# Nanobody variants against an HD-GYP domain-containing protein

The target was an HD-GYP domain-containing protein from Pseudomonadota.

Target sequence: MMNKIAPTDGLQCAGCGMDIVISYIFDGRAWCSEECALREVELNKIRDSLNTSHLALTEALSAALDIRERNTGMHSKRVACHTLLMARHFSTDEEWLRQVYWGALLHDVGKIGIPDAILLKEGRLPTAEWALMRMHPEMGKKILANVPFMNDARQIVFSHHERYDGTGYPQKLAKDDIPLGARFFAIADTLDAITSDRPYRRAGSFKQAKSEIIAGTGTQFDPVAVDLFLSLEHELSETSRLKLTQPRFYKEGEIA

Starting nanobody (VHH), numbered sequentially along the chain: DVQLVESGGGLVQPGGSLRLSCAASGFTFSSYVMGWFRQAPGKEREFIGAIFGDGSSVFYAISEKGRFTISRDNSKNTLYLQMNSLRPEDTAVYYCAKPRKGHPVLNRSKVYWGQGTLVTVSS

Here is the predicted structure of the unmutated complex.
Amino acid sequence: MMNKIAPTDGLQCAGCGMDIVISYIFDGRAWCSEECALREVELNKIRDSLNTSHLALTEALSAALDIRERNTGMHSKRVACHTLLMARHFSTDEEWLRQVYWGALLHDVGKIGIPDAILLKEGRLPTAEWALMRMHPEMGKKILANVPFMNDARQIVFSHHERYDGTGYPQKLAKDDIPLGARFFAIADTLDAITSDRPYRRAGSFKQAKSEIIAGTGTQFDPVAVDLFLSLEHELSETSRLKLTQPRFYKEGEIA
Amino acid sequence: DVQLVESGGGLVQPGGSLRLSCAASGFTFSSYVMGWFRQAPGKEREFIGAIFGDGSSVFYAISEKGRFTISRDNSKNTLYLQMNSLRPEDTAVYYCAKPRKGHPVLNRSKVYWGQGTLVTVSS
């Protein structure tokens, strides 16, 4: 319900920005008309609906890719949740956090272009098959090229096998040239890979994952990201143990 | 117009302490995660730590090992770095950083920087 109030000199409409003489107060802001306020409410509802649909579709696609690789369909969601948990310590911007979540969630989307004989092969891959496997970040970038709301997510997908020391692929990016979300993803992926059952290996402990992550500091992993992982050890250990798959885009108590 | 002005740098002996300030203007200071970085001669700009807008959470790079404290006073739009037990390897230009909207403070290409303040730790 909108309230009509007395004129206030120098006040501008929260929607259109026009100077107003008589204002309507809604949601703690002033508007030049009921129509302008209602239009903004409707736009917000549309944005919320689009965000919900985007999340549901991307999670469904991610699950399908996980199942094809003989996973439970939850690997990518767990990794994306752990990546997001780290990322929300450096930004409150929901749009960037969504990009990080989507990039981590869809990191392996390019594997749809990898033949089953290579994707599902047990043991070591010969050099030629590894060359094809290493193309999946590029294939993923290409698949996402026409998805306009995933620009930053696409860069995370492209870069998710880069190593902090510059010895990764496909571009051999080093240090801060690697998107921050990809630097967090690398730690989250290692954590999940070690602590989850795989077709060829039983789950290891969180302590084993921690030791591996520490050992990769400055080579595979960004030292600042490792420091963050260590500072969040209890929370990551609990979310890993509980196999949580629901994203949280804000730290508890951060939203006023 | 975003402006960040660092101050408080200078010459200090090993084991000494120094408090840096960063005066911020041109944006809603309390709405942003702010960061401190440093750049030693011939090295890349190194992250020191970040503090949330309300001061509720601070993250530090492990290399600091509890010698540095980040704080902020939102009533004065000022970010602080308290440095204790200073060592010669702490010699660097110190920068405060404000992220651009939509980006994390660790994304160095999307950050507003101050001019920096020089800290020299020498006998």

All structures and binding effects described here were computed, and would need confirming by experiment.

## 1. F52->N

The binder carrying F52->N in CDR2 was predicted to outperform the starting design in binding the target. The phenylalanine had rested against target H89 and K251, whereas the smaller, polar asparagine made no consistent contact.

Elsewhere, binder S31 gained a backbone hydrogen bond to target T92, and binder V33 settled against target F90 and S91. Binder E44 lost its salt bridge to target K175, binder S57 its hydrogen bond to target K251, and binder R108 its packing against target D176. My reading is that removing the ring let CDR1 sit closer to the target, and that this outweighed the losses. This variant became the reference, meaning the best design so far and the base for further edits.

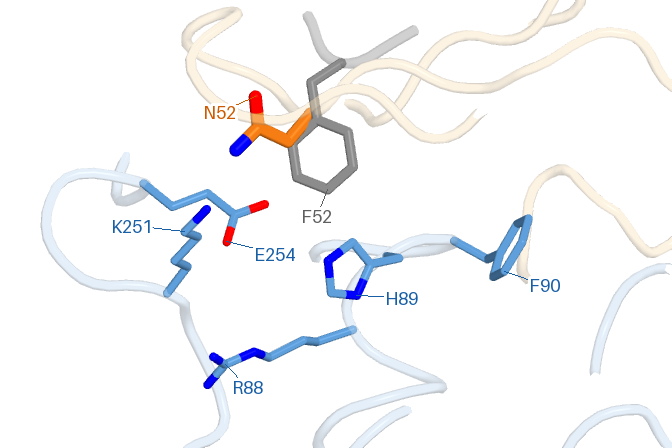
F52->N, with the old side chain in gray, the new one in orange and target residues, including H89, F90 and K251, in blue. Dashes in these pictures mark polar contacts in a single prediction; the text goes by what most predictions agree on, which may be fewer bonds.

## 2. V105->L

With V105->L in CDR3, predicted target binding was enhanced. Valine and leucine both lay against target F90 and made a backbone-to-backbone hydrogen bond with it. The only contact gained was between binder I62 and target L230, which had also been present in the starting design.

Leucine's extra carbon may cover the aromatic ring a little better, but the contacts alone did not explain the gain. The edit joined N52 in the reference.

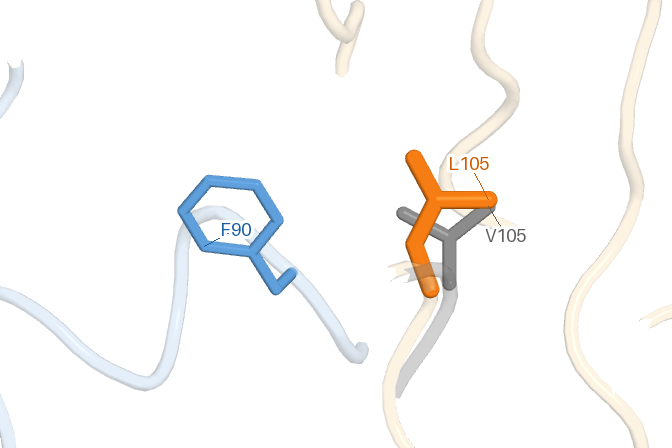
V105->L beside target F90.

## 3. N52->E

For variant N52->E, computed affinity decreased sharply relative to the reference. The asparagine had only grazed target K251, while the glutamate formed a salt bridge with it. Binder I62 also lost its contact with target L230.

A new salt bridge looks attractive, but a charged group pays for any water it sheds, and a flexible loop lysine may not repay that cost. This is one possible reason for the result. The reference kept N52.

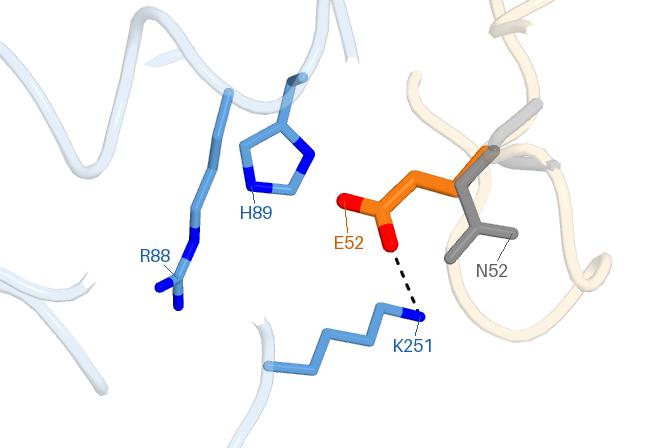
N52->E with target R88, H89 and K251.

## 4. N52->F

The binder carrying N52->F, which restored the starting residue, underperformed the reference in predicted binding. The ring again leaned on target H89, replacing the asparagine's faint contact with target K251, and binder I62 came away from target L230.

This agreed with the first variant, now with L105 present in the binder. Of the residues tried at position 52, the small neutral one did best, perhaps because it left the rest of the interface free to settle. N52 stayed.

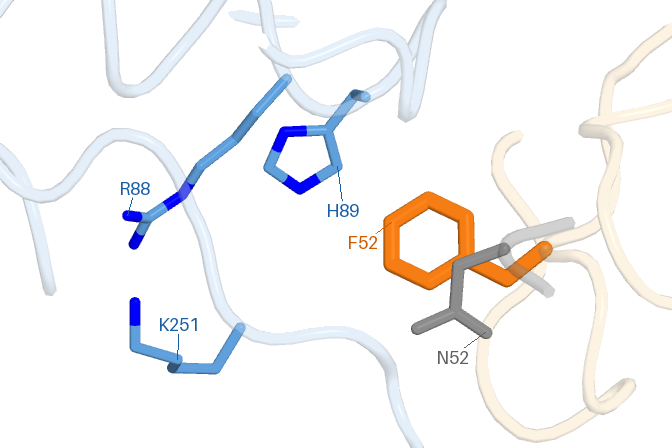
N52->F with target R88, H89 and K251.

## 5. V33->Q

With V33->Q in CDR1, modelled target binding was diminished. The valine had fitted against target H89, F90 and S91, where a helix runs into a loop. Glutamine exchanged that packing for a hydrogen bond to the backbone of F90.

Binder L106 gained a backbone hydrogen bond to target R183, but binder S31 lost its own to target T92. Binder F47 and F59 also lost contact with target F90 and S231, respectively. The longer polar side chain seemed to unsettle a site that suited a compact hydrophobic one, and V33 was retained.

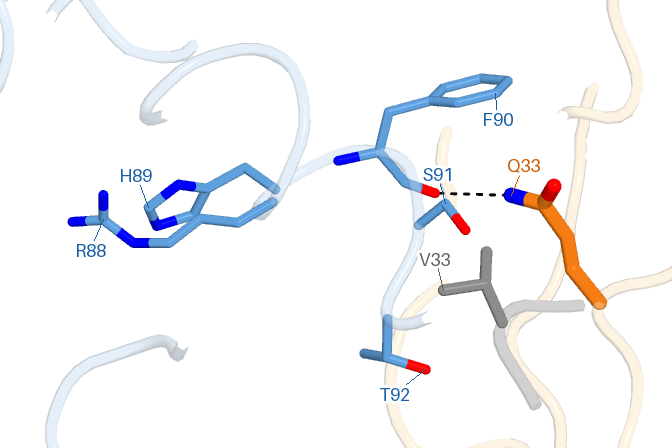
V33->Q next to target H89, F90, S91 and T92.

## 6. P99->E

For variant P99->E in CDR3, predicted affinity increased relative to the reference. The proline had made no lasting contact with the target. Glutamate reached target S91 and T92, packed against and hydrogen-bonded to both, and also bonded to the backbone of T92.

A carboxylate is a good acceptor for hydroxyl groups and backbone amides, and this loop offers both. With no contact changes elsewhere, these new interactions were the likely source of the gain. E99 was carried forward with N52 and L105.

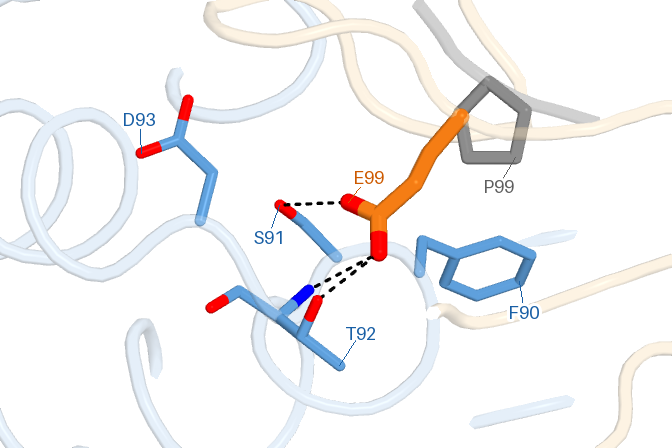
P99->E beside target F90, S91, T92 and D93.

## 7. V33->W

The binder carrying V33->W was predicted to bind far less well than the reference. Tryptophan kept the valine's contacts with target F90 and S91 and added H89, while binder R108 gained packing against target D176. However, binder E99 no longer packed against target T92, and binder L105 lost both its packing and its backbone hydrogen bond with target F90.

The bulky indole probably crowded CDR3 away from this segment. Together with the glutamine result, this suggested limited room at position 33, so valine stayed.

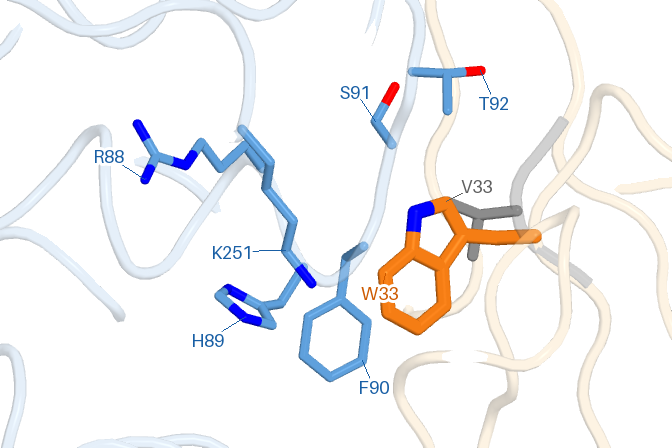
V33->W among target H89, F90, S91 and T92.

## 8. F59->W

With F59->W in CDR2, computed target binding was greatly diminished. The phenylalanine had spanned target F90 and a helical surface formed by V224, D227, L228 and S231. Tryptophan kept all of these except S231 and added a hydrogen bond to the backbone of D227.

Further away, binder E99 lost its packing against target T92, and binder L105 its backbone hydrogen bond with target F90. The same losses had accompanied V33->W, so here too a larger ring may have shifted the binder at the expense of CDR3. F59 was kept.

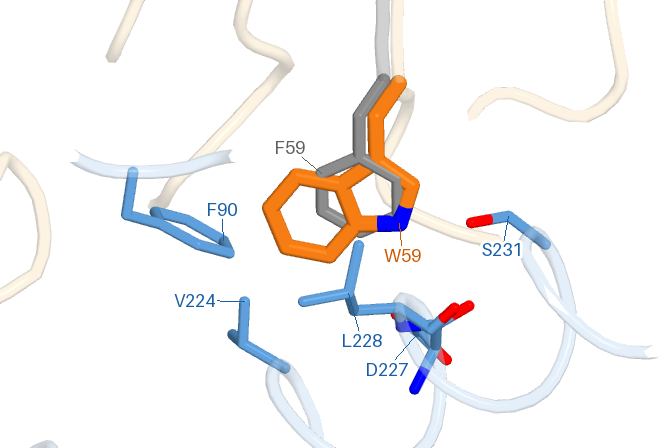
F59->W with target F90, V224, D227, L228 and S231.

## 9. E99->A

For variant E99->A, predicted affinity fell far below that of the reference. Alanine only brushed target F90, and the glutamate's hydrogen bonds and packing with target S91 and T92 were gone.

Nothing else changed in the contacts, making this a fairly clean test of the side chain. Neither alanine nor proline can reach out and accept side-chain hydrogen bonds, which probably explains why both trailed glutamate. E99 remained.

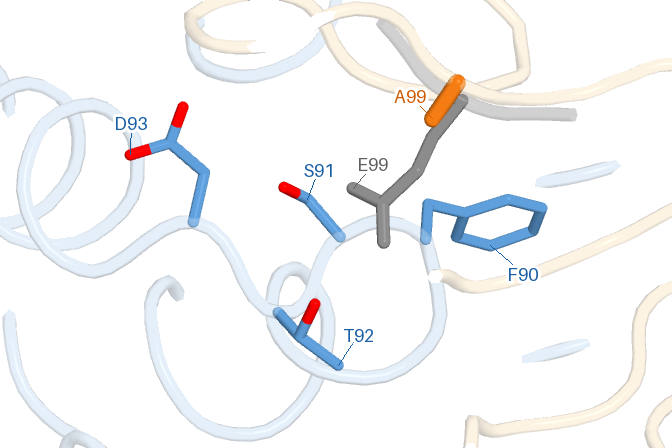
E99->A near target F90, S91, T92 and D93.

## 10. L106->V

The binder carrying L106->V in CDR3 underperformed the reference by a wide margin in predicted binding. The leucine had occupied a hydrophobic patch made of target F90, L180 and V224. The valine variant could not be placed reliably on the target, so there were no new contacts to interpret.

Valine is shorter and branches closer to the backbone, so it may have been unable to fill that patch. The reference kept L106.

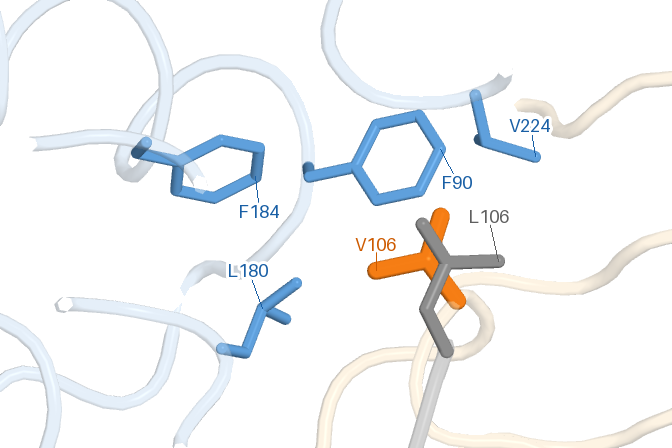
L106->V with target F90, L180, F184 and V224.

## 11. R108->P

With R108->P in CDR3, target binding was predicted to weaken. The arginine had formed a salt bridge with D176 in a target loop, and proline scarcely reached that residue.

Losing the charge pair is the simplest explanation, although proline also restricts the backbone and could have altered the shape of CDR3. This variant did not separate the two effects, and R108 stayed.

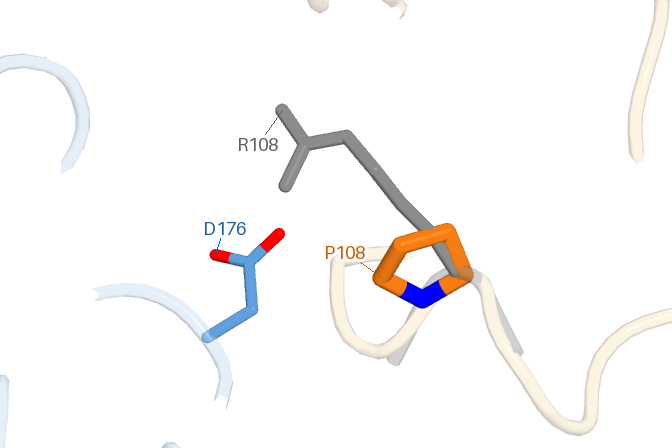
R108->P beside target D176.

## 12. S109->G

For variant S109->G in CDR3, modelled affinity decreased relative to the reference. Neither residue made a persistent target contact, and the only change was added packing of binder R108 against target D176.

The contacts therefore did not explain the result. Glycine may have made the loop more flexible and costlier to order, but that is conjecture. S109 was retained.

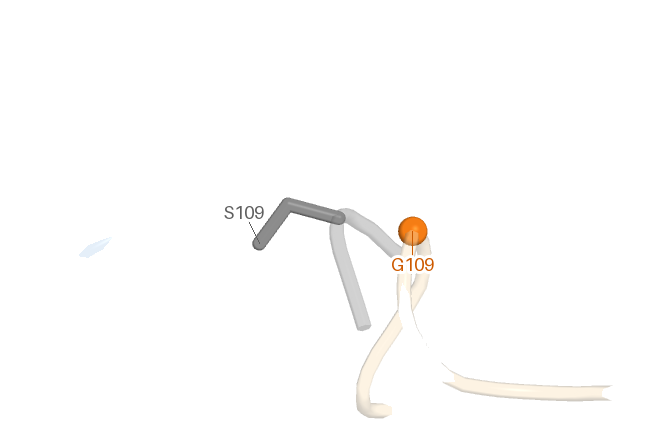
S109->G, with no target residue close enough to be drawn.

## 13. L105->Y

The binder carrying L105->Y fell far short of the reference in predicted binding. Leucine had engaged target F90 through both side-chain packing and a backbone hydrogen bond. With tyrosine, no trustworthy model of the complex emerged.

Valine and leucine had both been accommodated here, so the long, rigid ring with its polar tip may not have fitted where the two backbones meet. L105 stayed.

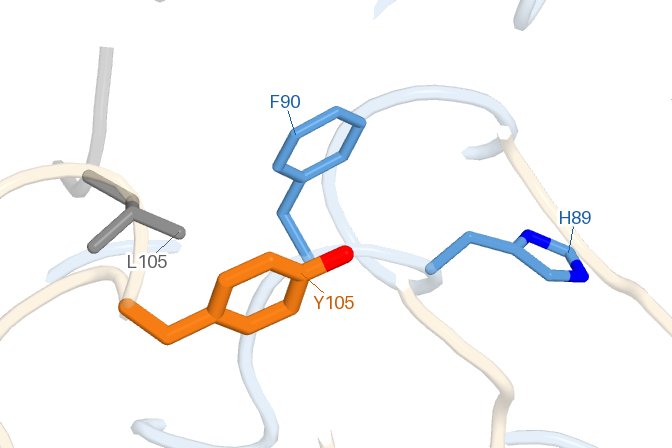
L105->Y next to target H89 and F90.

## 14. L106->F

With L106->F, computed target binding was strongly diminished. The binder's position on the target became uncertain, so it was unclear whether any of the leucine's contacts with target F90, L180 and V224 survived.

Both a smaller and a larger hydrophobic residue had now done much worse, suggesting that this patch selects for shape as well as hydrophobicity. L106 was kept.

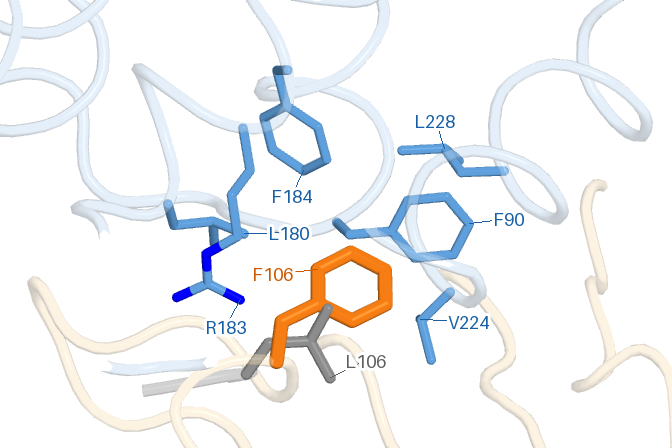
L106->F among target F90, L180, R183, F184, V224 and L228.

## The overall best design

The best design was F52->N/P99->E/V105->L. It was predicted to bind far better than the start, and its interface was modelled with confidence.

Final sequence: DVQLVESGGGLVQPGGSLRLSCAASGFTFSSYVMGWFRQAPGKEREFIGAINGDGSSVFYAISEKGRFTISRDNSKNTLYLQMNSLRPEDTAVYYCAKERKGHPLLNRSKVYWGQGTLVTVSS

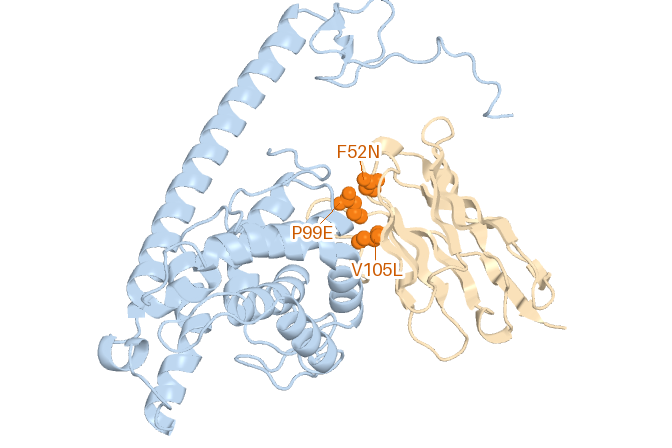
The whole final complex, with the target in pale blue, the binder in pale orange and the side chains that differ from the start as orange spheres.

## What this target wants from a binder

The predictions favored a closely fitted hydrophobic surface around target F90, extending to W96, L180, V224 and L228. Binder V33, F47, F59, P104, L105 and L106 supplied it. Among the residues tried, the preferences were a compact valine at 33, phenylalanine at 59 and leucine at both 105 and 106.

Around that core, they favored glutamate at binder position 99 to hydrogen-bond with target S91 and T92, and arginine at 108 to pair with target D176. Small, neutral polar residues did best at binder positions 52 (asparagine) and 109 (serine). Binder S31, I62, K101 and G102 also contacted the target, including a salt bridge from K101 to target D93, but like F47 and P104 they were never varied.

On the binder, the predictions argued against extra bulk at 33 or 59, tyrosine at 105, a smaller or larger residue at 106, and phenylalanine or glutamate at 52. They also disfavored alanine or proline at 99, proline at 108 and glycine at 109. A new hydrogen bond or salt bridge was not enough when existing contacts were lost with it, especially those along target F90 to T92.